Nanobody variants against a YcfA-like protein from Microvirga

Target, the YcfA-like protein or possibly one domain of it: MSDAKLTQQSEALEHCGYQIRLIQSGSEWMAFVARPKQRPTLIMAPDREAVTAKAKEWIAAQLTSTNDR

Starting nanobody: EVQLVESGGGLVQPGGSLTLSCAASGFSVSDYIMAWYRQAPGKKRELVAGIDFDLNTNYMDSVKGRFTISRDNAKNSVYLQMNSLRAEDTAVYYCATFHVTVTDPSLDYSVLWGQGTLVTVSS

This is the structural model for those sequences.
């Protein structure tokens, strides 16, 4: 049985009502981005600053579509 | 029992293609964010591709345009289509499942790994 389950603390940021949870995974970074109680969107980038910028960009795109939801 | 089983690895020439499969048992792949990682000899395991709940896909820069991650909920499986393979793609490839809660900053995350499948790209 190959059980490599790993529980780790993740870094959390807040931006415009979304939570951004940052996870370093080797040389890559992930961001899991969601409003409270929503399923997260996955974003990847090669460094913490890049993945954070992508997450904020994605959030901005969601906010520009709010007038039909 | 919960497990992930990778298959489809092998020896391929540069420019060739392989399809990796990751079969899950004991849980539904639709309930998790799924990813492929790889680990070359003497290197850190690195994230290659991910697919989220809405089927949005993400890739590391070096594989964009060559690799495609997909999910088949009916077969409870995740795939990695690898095209235009290069020597630097040689690695053991691992399927991974993320359990992440974004709504509560006090919660941790966890990752379940498969056993890996070897891809060798060599002329």
């Amino acid at each position: 049985m190959s059980d490599a389950k790993l529980t780790q603390q993740s870094e959390a940021l807040e931006h415009c009502g979304y939570q951004i949870r940052l996870i370093q995974s080797g040389s890559e970074w992930m961001a899991f981005v969601a409003r409270p109680k929503q399923r997260p969107t996955l974003i990847m980038a090669p460094d913490r600053e890049a993945v954070t910028a992508k997450a904020k960009e994605w959030i901005a795109a969601q906010l520009t579509s709010t007038n039909d939801r | 029992e919960v497990q992930l089983v990778e298959s489809g690895g092998g020896l391929v020439q540069p420019g060739g293609s392989l399809t990796l499969s990751c079969a899950a048992s004991g849980f539904s792949v639709s309930d998790y964010i799924m990813a492929w990682y790889r680990q070359a000899p003497g290197k850190k395991r690195e994230l290659v591709a991910g697919i989220d709940f809405d089927l949005n896909t993400n890739y590391m820069d070096s594989v964009k345009g060559r690799f495609t991650i997909s999910r088949d909920n009916a077969k409870n499986s995740v795939y990695l289509q690898m095209n235009s393979l290069r020597a630097e793609d040689t690695a053991v490839y691992y399927c991974a499942t993320f359990h992440v809660t974004v709504t509560d900053p006090s919660l941790d995350y966890s990752v379940l790994w498969g056993q890996g499948t070897l891809v060798t790209v060599s002329s």

The site was mostly beta strand, with a hydrophobic patch formed by target Met30, Phe32, Pro40, Leu42 and Met44. The binder covered it with all three CDRs and framework Leu47, while CDR3 also reached target Gln19, Arg21 and the N-terminal segment. Numbering is sequential along each chain, not by an antibody scheme, and all replacements are in the binder. The structures and binding outcomes here were all computed, and none was measured.

1. Gly50Leu in CDR2 scored below the starting design, which remained the incumbent. Glycine had only grazed target Leu42 and Met44, and the leucine variant could not be placed reliably. There was probably too little room for a large side chain against that strand.

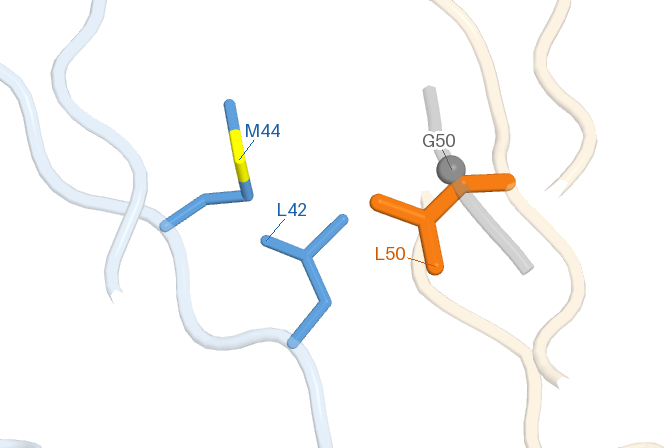
Gly50Leu beside target Leu42 and Met44, with the old residue gray, the new one orange and target residues blue. Throughout, dashed lines are the polar contacts of just the one model drawn; the description keeps to bonds found in a majority of the models.

2. Ile33Trp in CDR1 was strongly disfavored by the calculation. Isoleucine had rested against target Phe32, Pro40 and Leu42, whereas tryptophan gave no trustworthy complex. Both are hydrophobic, so the bulk of the indole was the likely problem.

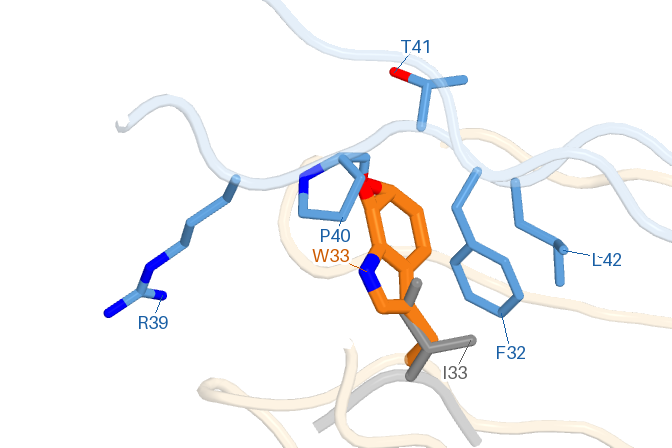
Ile33Trp with target Phe32 and Arg39 through Leu42.

3. Pro105Tyr in CDR3 gave a better predicted binder and became the incumbent. Proline had brushed target Gln19 and Arg21, and tyrosine brushed only Gln19. Elsewhere, binder Leu47 traded packing on target Glu28 for packing and a backbone hydrogen bond with Ser25. Binder Val100 reached target Pro40, while binder Thr101 lost its bond to target Arg21. Removing proline's backbone restraint may have let the loop settle differently.

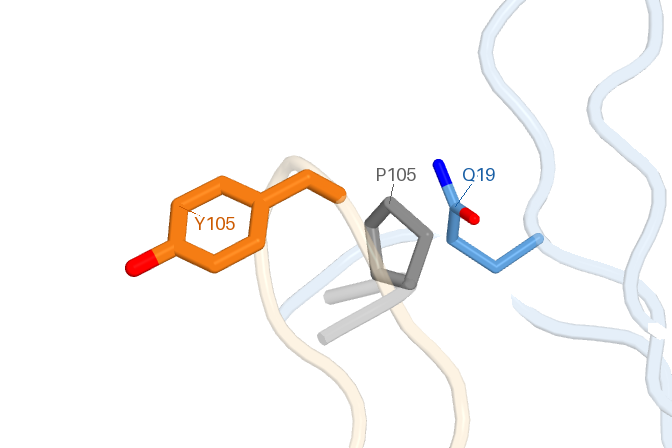
Pro105Tyr near target Gln19, with the old binder laid onto the new pose.

4. Phe98Tyr in CDR3 left computed binding about level and was not kept. Either ring lay against target Met30 and Phe32, so the added hydroxyl appeared to be tolerated.

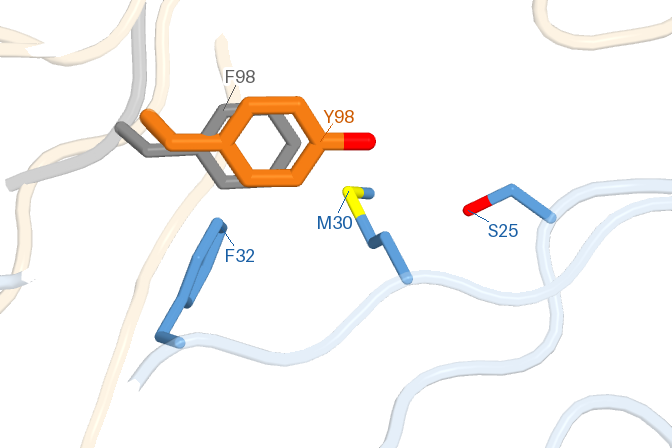
Phe98Tyr with target Ser25, Met30 and Phe32.

5. Ser106Ala in CDR3 roughly tied with the incumbent, which stayed. Both residues made only glancing contact with target Gln19, suggesting that the serine hydroxyl contributed little.

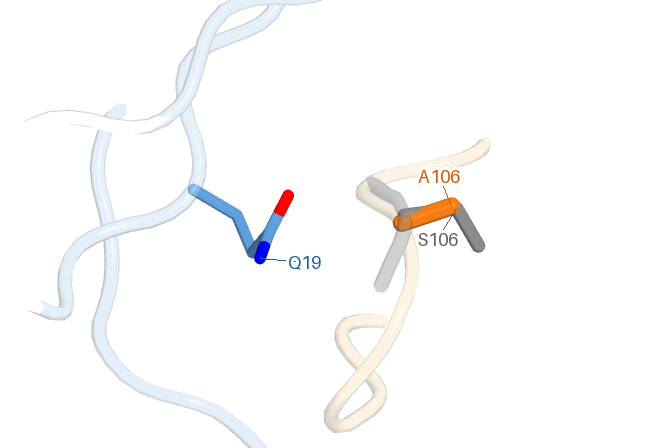
Ser106Ala next to target Gln19.

6. With Asp104Tyr/Ser106Val in CDR3, computed binding went down. Tyr104 kept the backbone hydrogen bond to target Gln19 and added packing on Pro36, while the valine skimmed target Gln19 and Arg21. However, binder Tyr37 and Leu47 stopped packing on target Ser25, and Leu47 lost its backbone bond there. Those losses may have outweighed the gain, but neither replacement could be blamed alone.

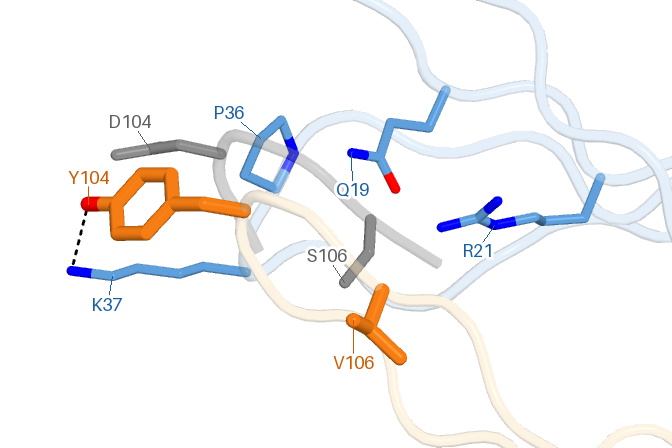
Asp104Tyr/Ser106Val with target Gln19, Arg21, Pro36 and Lys37.

7. Phe98Trp was inferior by the score. The larger ring retained target Met30 and Phe32 and reached Ile23, and binder Asp31 gained a salt bridge to target Arg39. Yet binder Tyr37 and Leu47 lost their hydrogen bonds to target Ser25, as though the extra bulk had nudged the framework away.

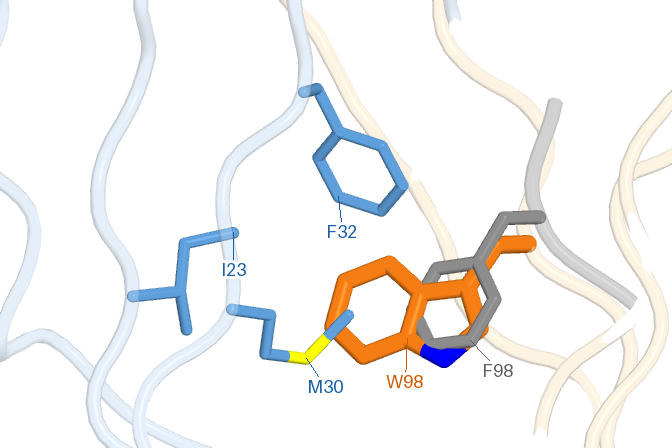
Phe98Trp with target Ile23, Met30 and Phe32.

8. Asn58Asp/Phe98Asp scored far below the incumbent. In CDR2, Asn58 had hydrogen bonded to the backbone of target Leu42 and Met44, while binder Phe98 had covered target Met30 and Phe32. No dependable structure emerged for the variant. Aspartate lacks asparagine's side-chain donor and is costly to bury against nonpolar groups, so either replacement could have been responsible.

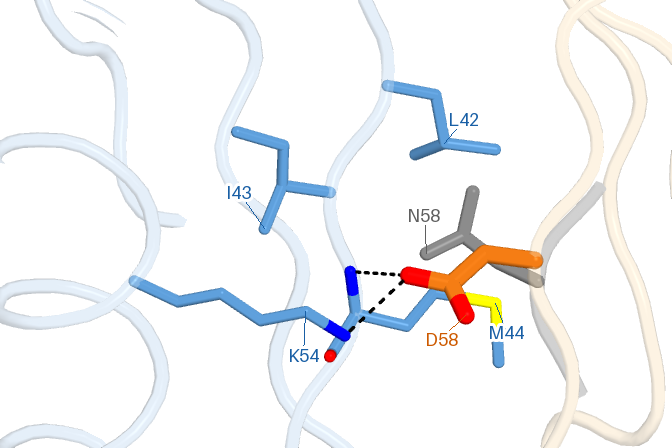
Asn58Asp with target Leu42, Ile43, Met44 and Lys54.

9. Ile33Leu/Tyr109Val made little difference to the score and was not carried forward. Leucine kept isoleucine's partners, target Phe32, Pro40 and Leu42. In CDR3, Tyr109 had lain against target Arg21, Ile23 and Phe32, and valine exchanged the Arg21 contact for packing and a backbone bond with target Leu6. Framework contacts also shifted, so gains and losses may have cancelled.

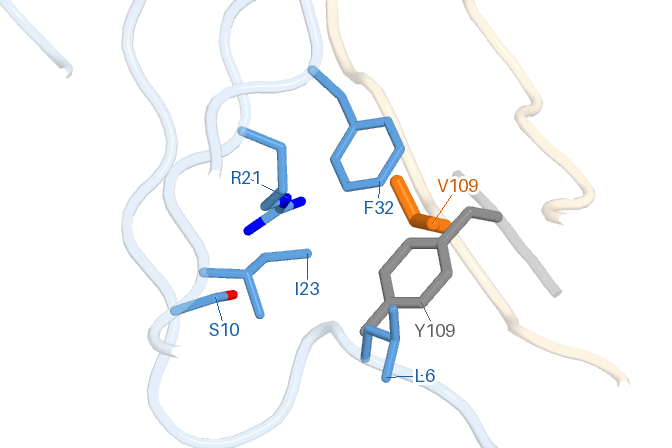
Tyr109Val with target Leu6, Ser10, Arg21, Ile23 and Phe32.

10. Phe98Tyr/Leu107Ile was favored by the calculation, and both joined Tyr105 in the incumbent. Tyr98 stayed on target Met30 and Phe32. Binder Ile107 preserved leucine's contacts with target Gln19, Arg21, Phe32 and Val33 and added Ile20, while binder Tyr37 gained a hydrogen bond to target Gln8. Since Phe98Tyr alone had been neutral, the gain probably needed isoleucine, whose beta branching suits an extended backbone, though the two may have acted together.

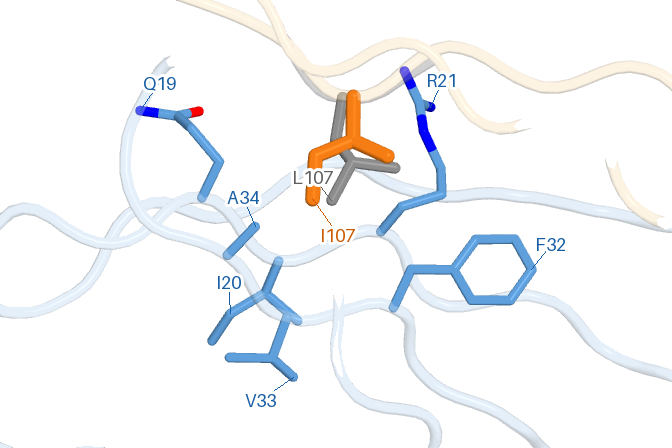
Leu107Ile with target Gln19 through Arg21 and Phe32 through Ala34.

11. Ser30Glu/Tyr59Val, in CDR1 and CDR2, scored about even and was set aside. Serine had no steady partner, and glutamate only just reached target Arg39. Either residue at binder position 59 grazed target Met44, consistent with both positions being peripheral.

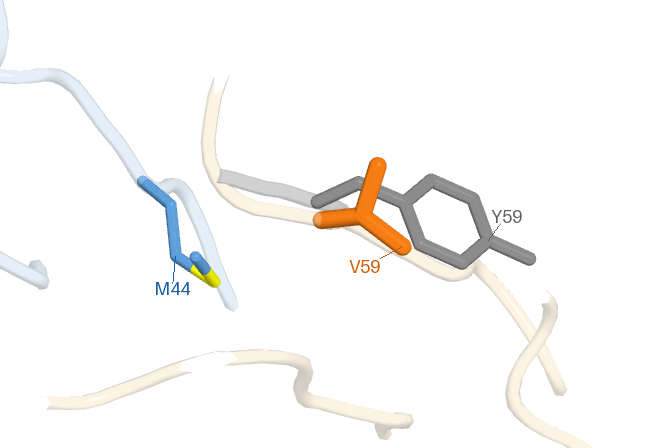
Tyr59Val beside target Met44.

12. Asp31Ser in CDR1 was neither favored nor disfavored, so the incumbent stood. Neither residue held a lasting contact with the target, which may be why removing the charge mattered little.

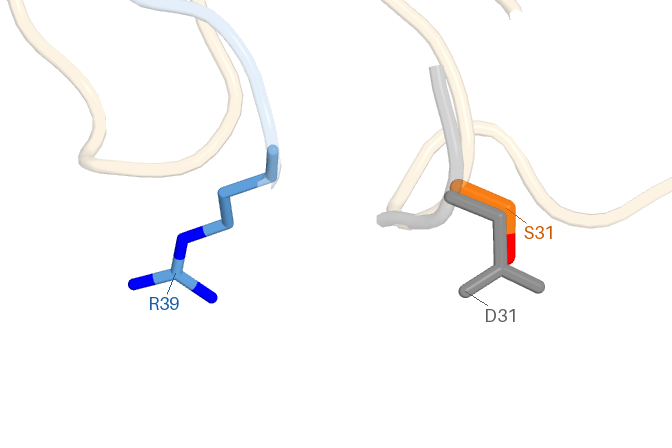
Asp31Ser with target Arg39.

13. Asn56Tyr in CDR2 made a poorer predicted binder. Asparagine had lightly touched target Thr41, and tyrosine added only a faint contact with target Trp58. Binder Asp52 meanwhile lost its packing on target Leu42, so the ring may have disturbed CDR2 without finding a useful surface.

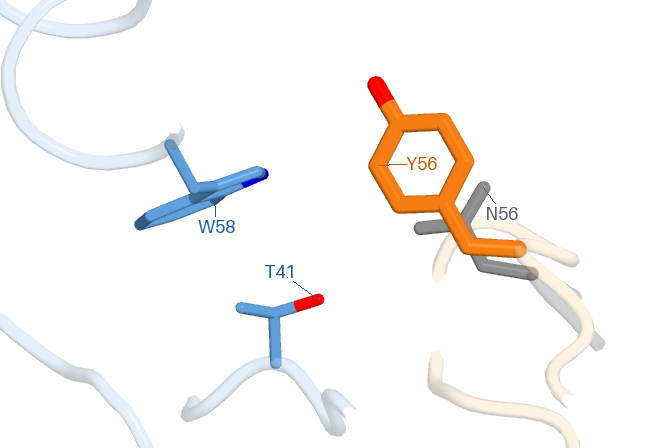
Asn56Tyr with target Thr41 and Trp58.

14. Tyr105Pro sent computed binding sharply down. Both residues merely skimmed target Gln19, so direct contact did not explain it. Among other shifts, binder Tyr37, Asp52 and Val102 lost contacts with target Gln8, Leu42 and Lys37, respectively. As in trial 3, an effect of proline on CDR3 shape was plausible.

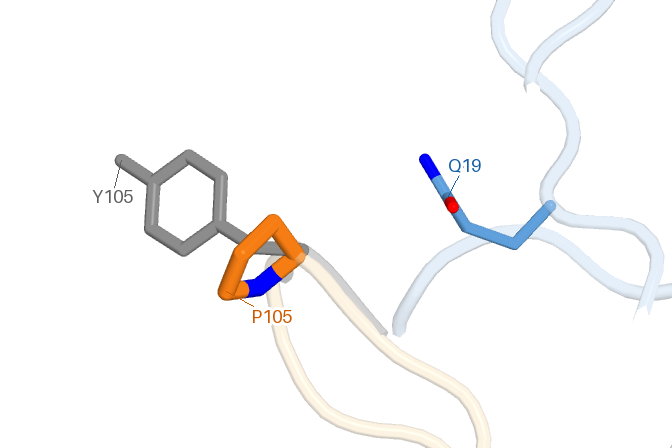
Tyr105Pro near target Gln19.

15. Asp31Glu left the score essentially unchanged and was not adopted. The longer acid also found no steady partner, although binder Trp113 picked up packing on target Ala4. Position 31 seemed indifferent to the small or acidic residues tried.

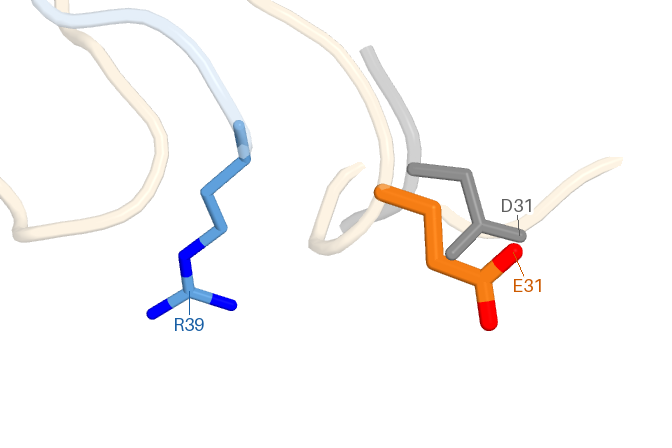
Asp31Glu with target Arg39.

16. Tyr109Val on its own was a far poorer predicted binder. Valine again exchanged target Arg21 for Leu6 while keeping Ile23 and Phe32. Binder Tyr37 lost its bond to target Gln8, and binder Leu47 came off target Ser25. The neutral result in trial 9 had included Ile33Leu and preceded Phe98Tyr/Leu107Ile, so the cost of valine apparently depended on the surrounding sequence.

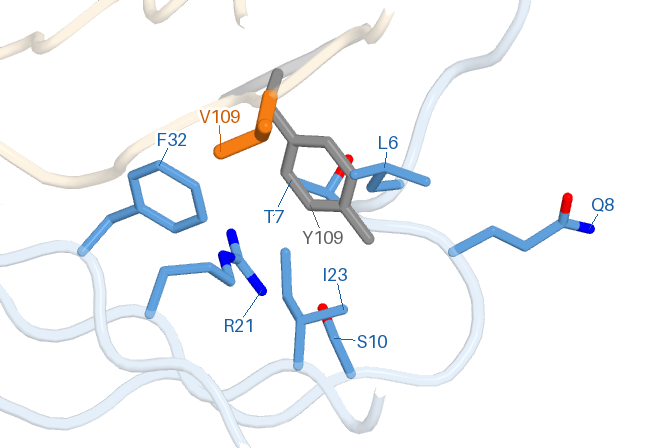
Tyr109Val with target Leu6, Gln8, Arg21, Ile23 and Phe32.

17. Tyr32Thr in CDR1 scored above the incumbent and replaced it. Neither residue made steady contact with the target, so the effect was presumably indirect. Binder Met60 gained packing on target Met44, and the backbone bond of binder Leu47 moved from target Ser25 to Glu28. Binder Glu46 lost a bond to target Ser27 and approached the like-charged Glu28, so the contacts gave no clear explanation.

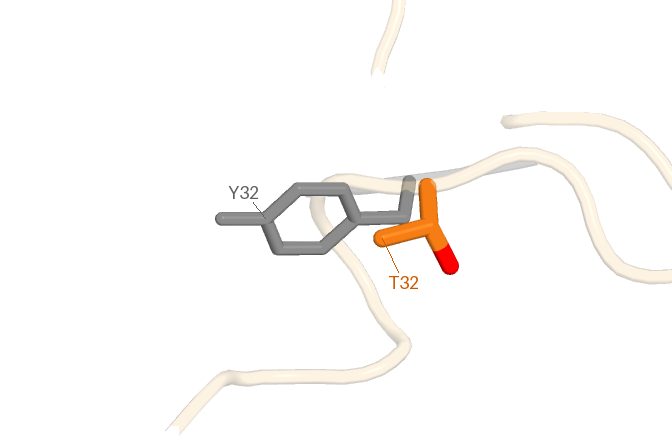
Tyr32Thr, with no target residue close enough to be drawn.

The best design overall carried Tyr32Thr/Phe98Tyr/Pro105Tyr/Leu107Ile. It scored far above the start, and its interface was predicted with confidence.

Final nanobody: EVQLVESGGGLVQPGGSLTLSCAASGFSVSDTIMAWYRQAPGKKRELVAGIDFDLNTNYMDSVKGRFTISRDNAKNSVYLQMNSLRAEDTAVYYCATYHVTVTDYSIDYSVLWGQGTLVTVSS

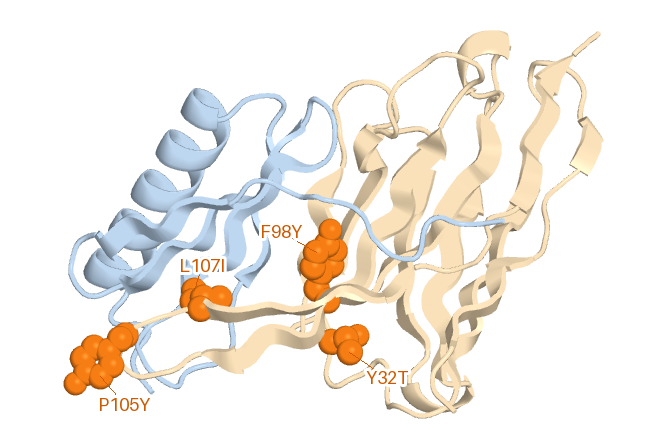
The whole final complex, with the target pale blue, the binder pale orange and side chains that differ from the start as orange spheres.

For this target, the predictions favored closely fitted hydrophobic side chains around its Phe32: a medium aliphatic residue at binder position 33, phenylalanine or tyrosine at 98, isoleucine at 107 (tested alongside Tyr98) and tyrosine at 109. Polar contacts bordered that core in the final model. Binder Asp52 and Asn58 bonded to the backbone of the target strand carrying Leu42 and Met44, and framework Tyr37 and Leu47 held the region around target Ser25. Binder Asp54, Asp104 and Asp108 paired with target Arg39, Lys37 and Arg21, respectively, though no trial isolated those salt bridges.

Where direct contact was slight or absent, the calculation preferred binder Gly50, Asn56, Tyr105 and Thr32, and it hardly responded to the replacements at 30, 31 and 59. It disfavored tryptophan at 33 or 98, leucine at 50, tyrosine at 56, proline at 105 and valine alone at 109, along with the pairs Asn58Asp/Phe98Asp and Asp104Tyr/Ser106Val.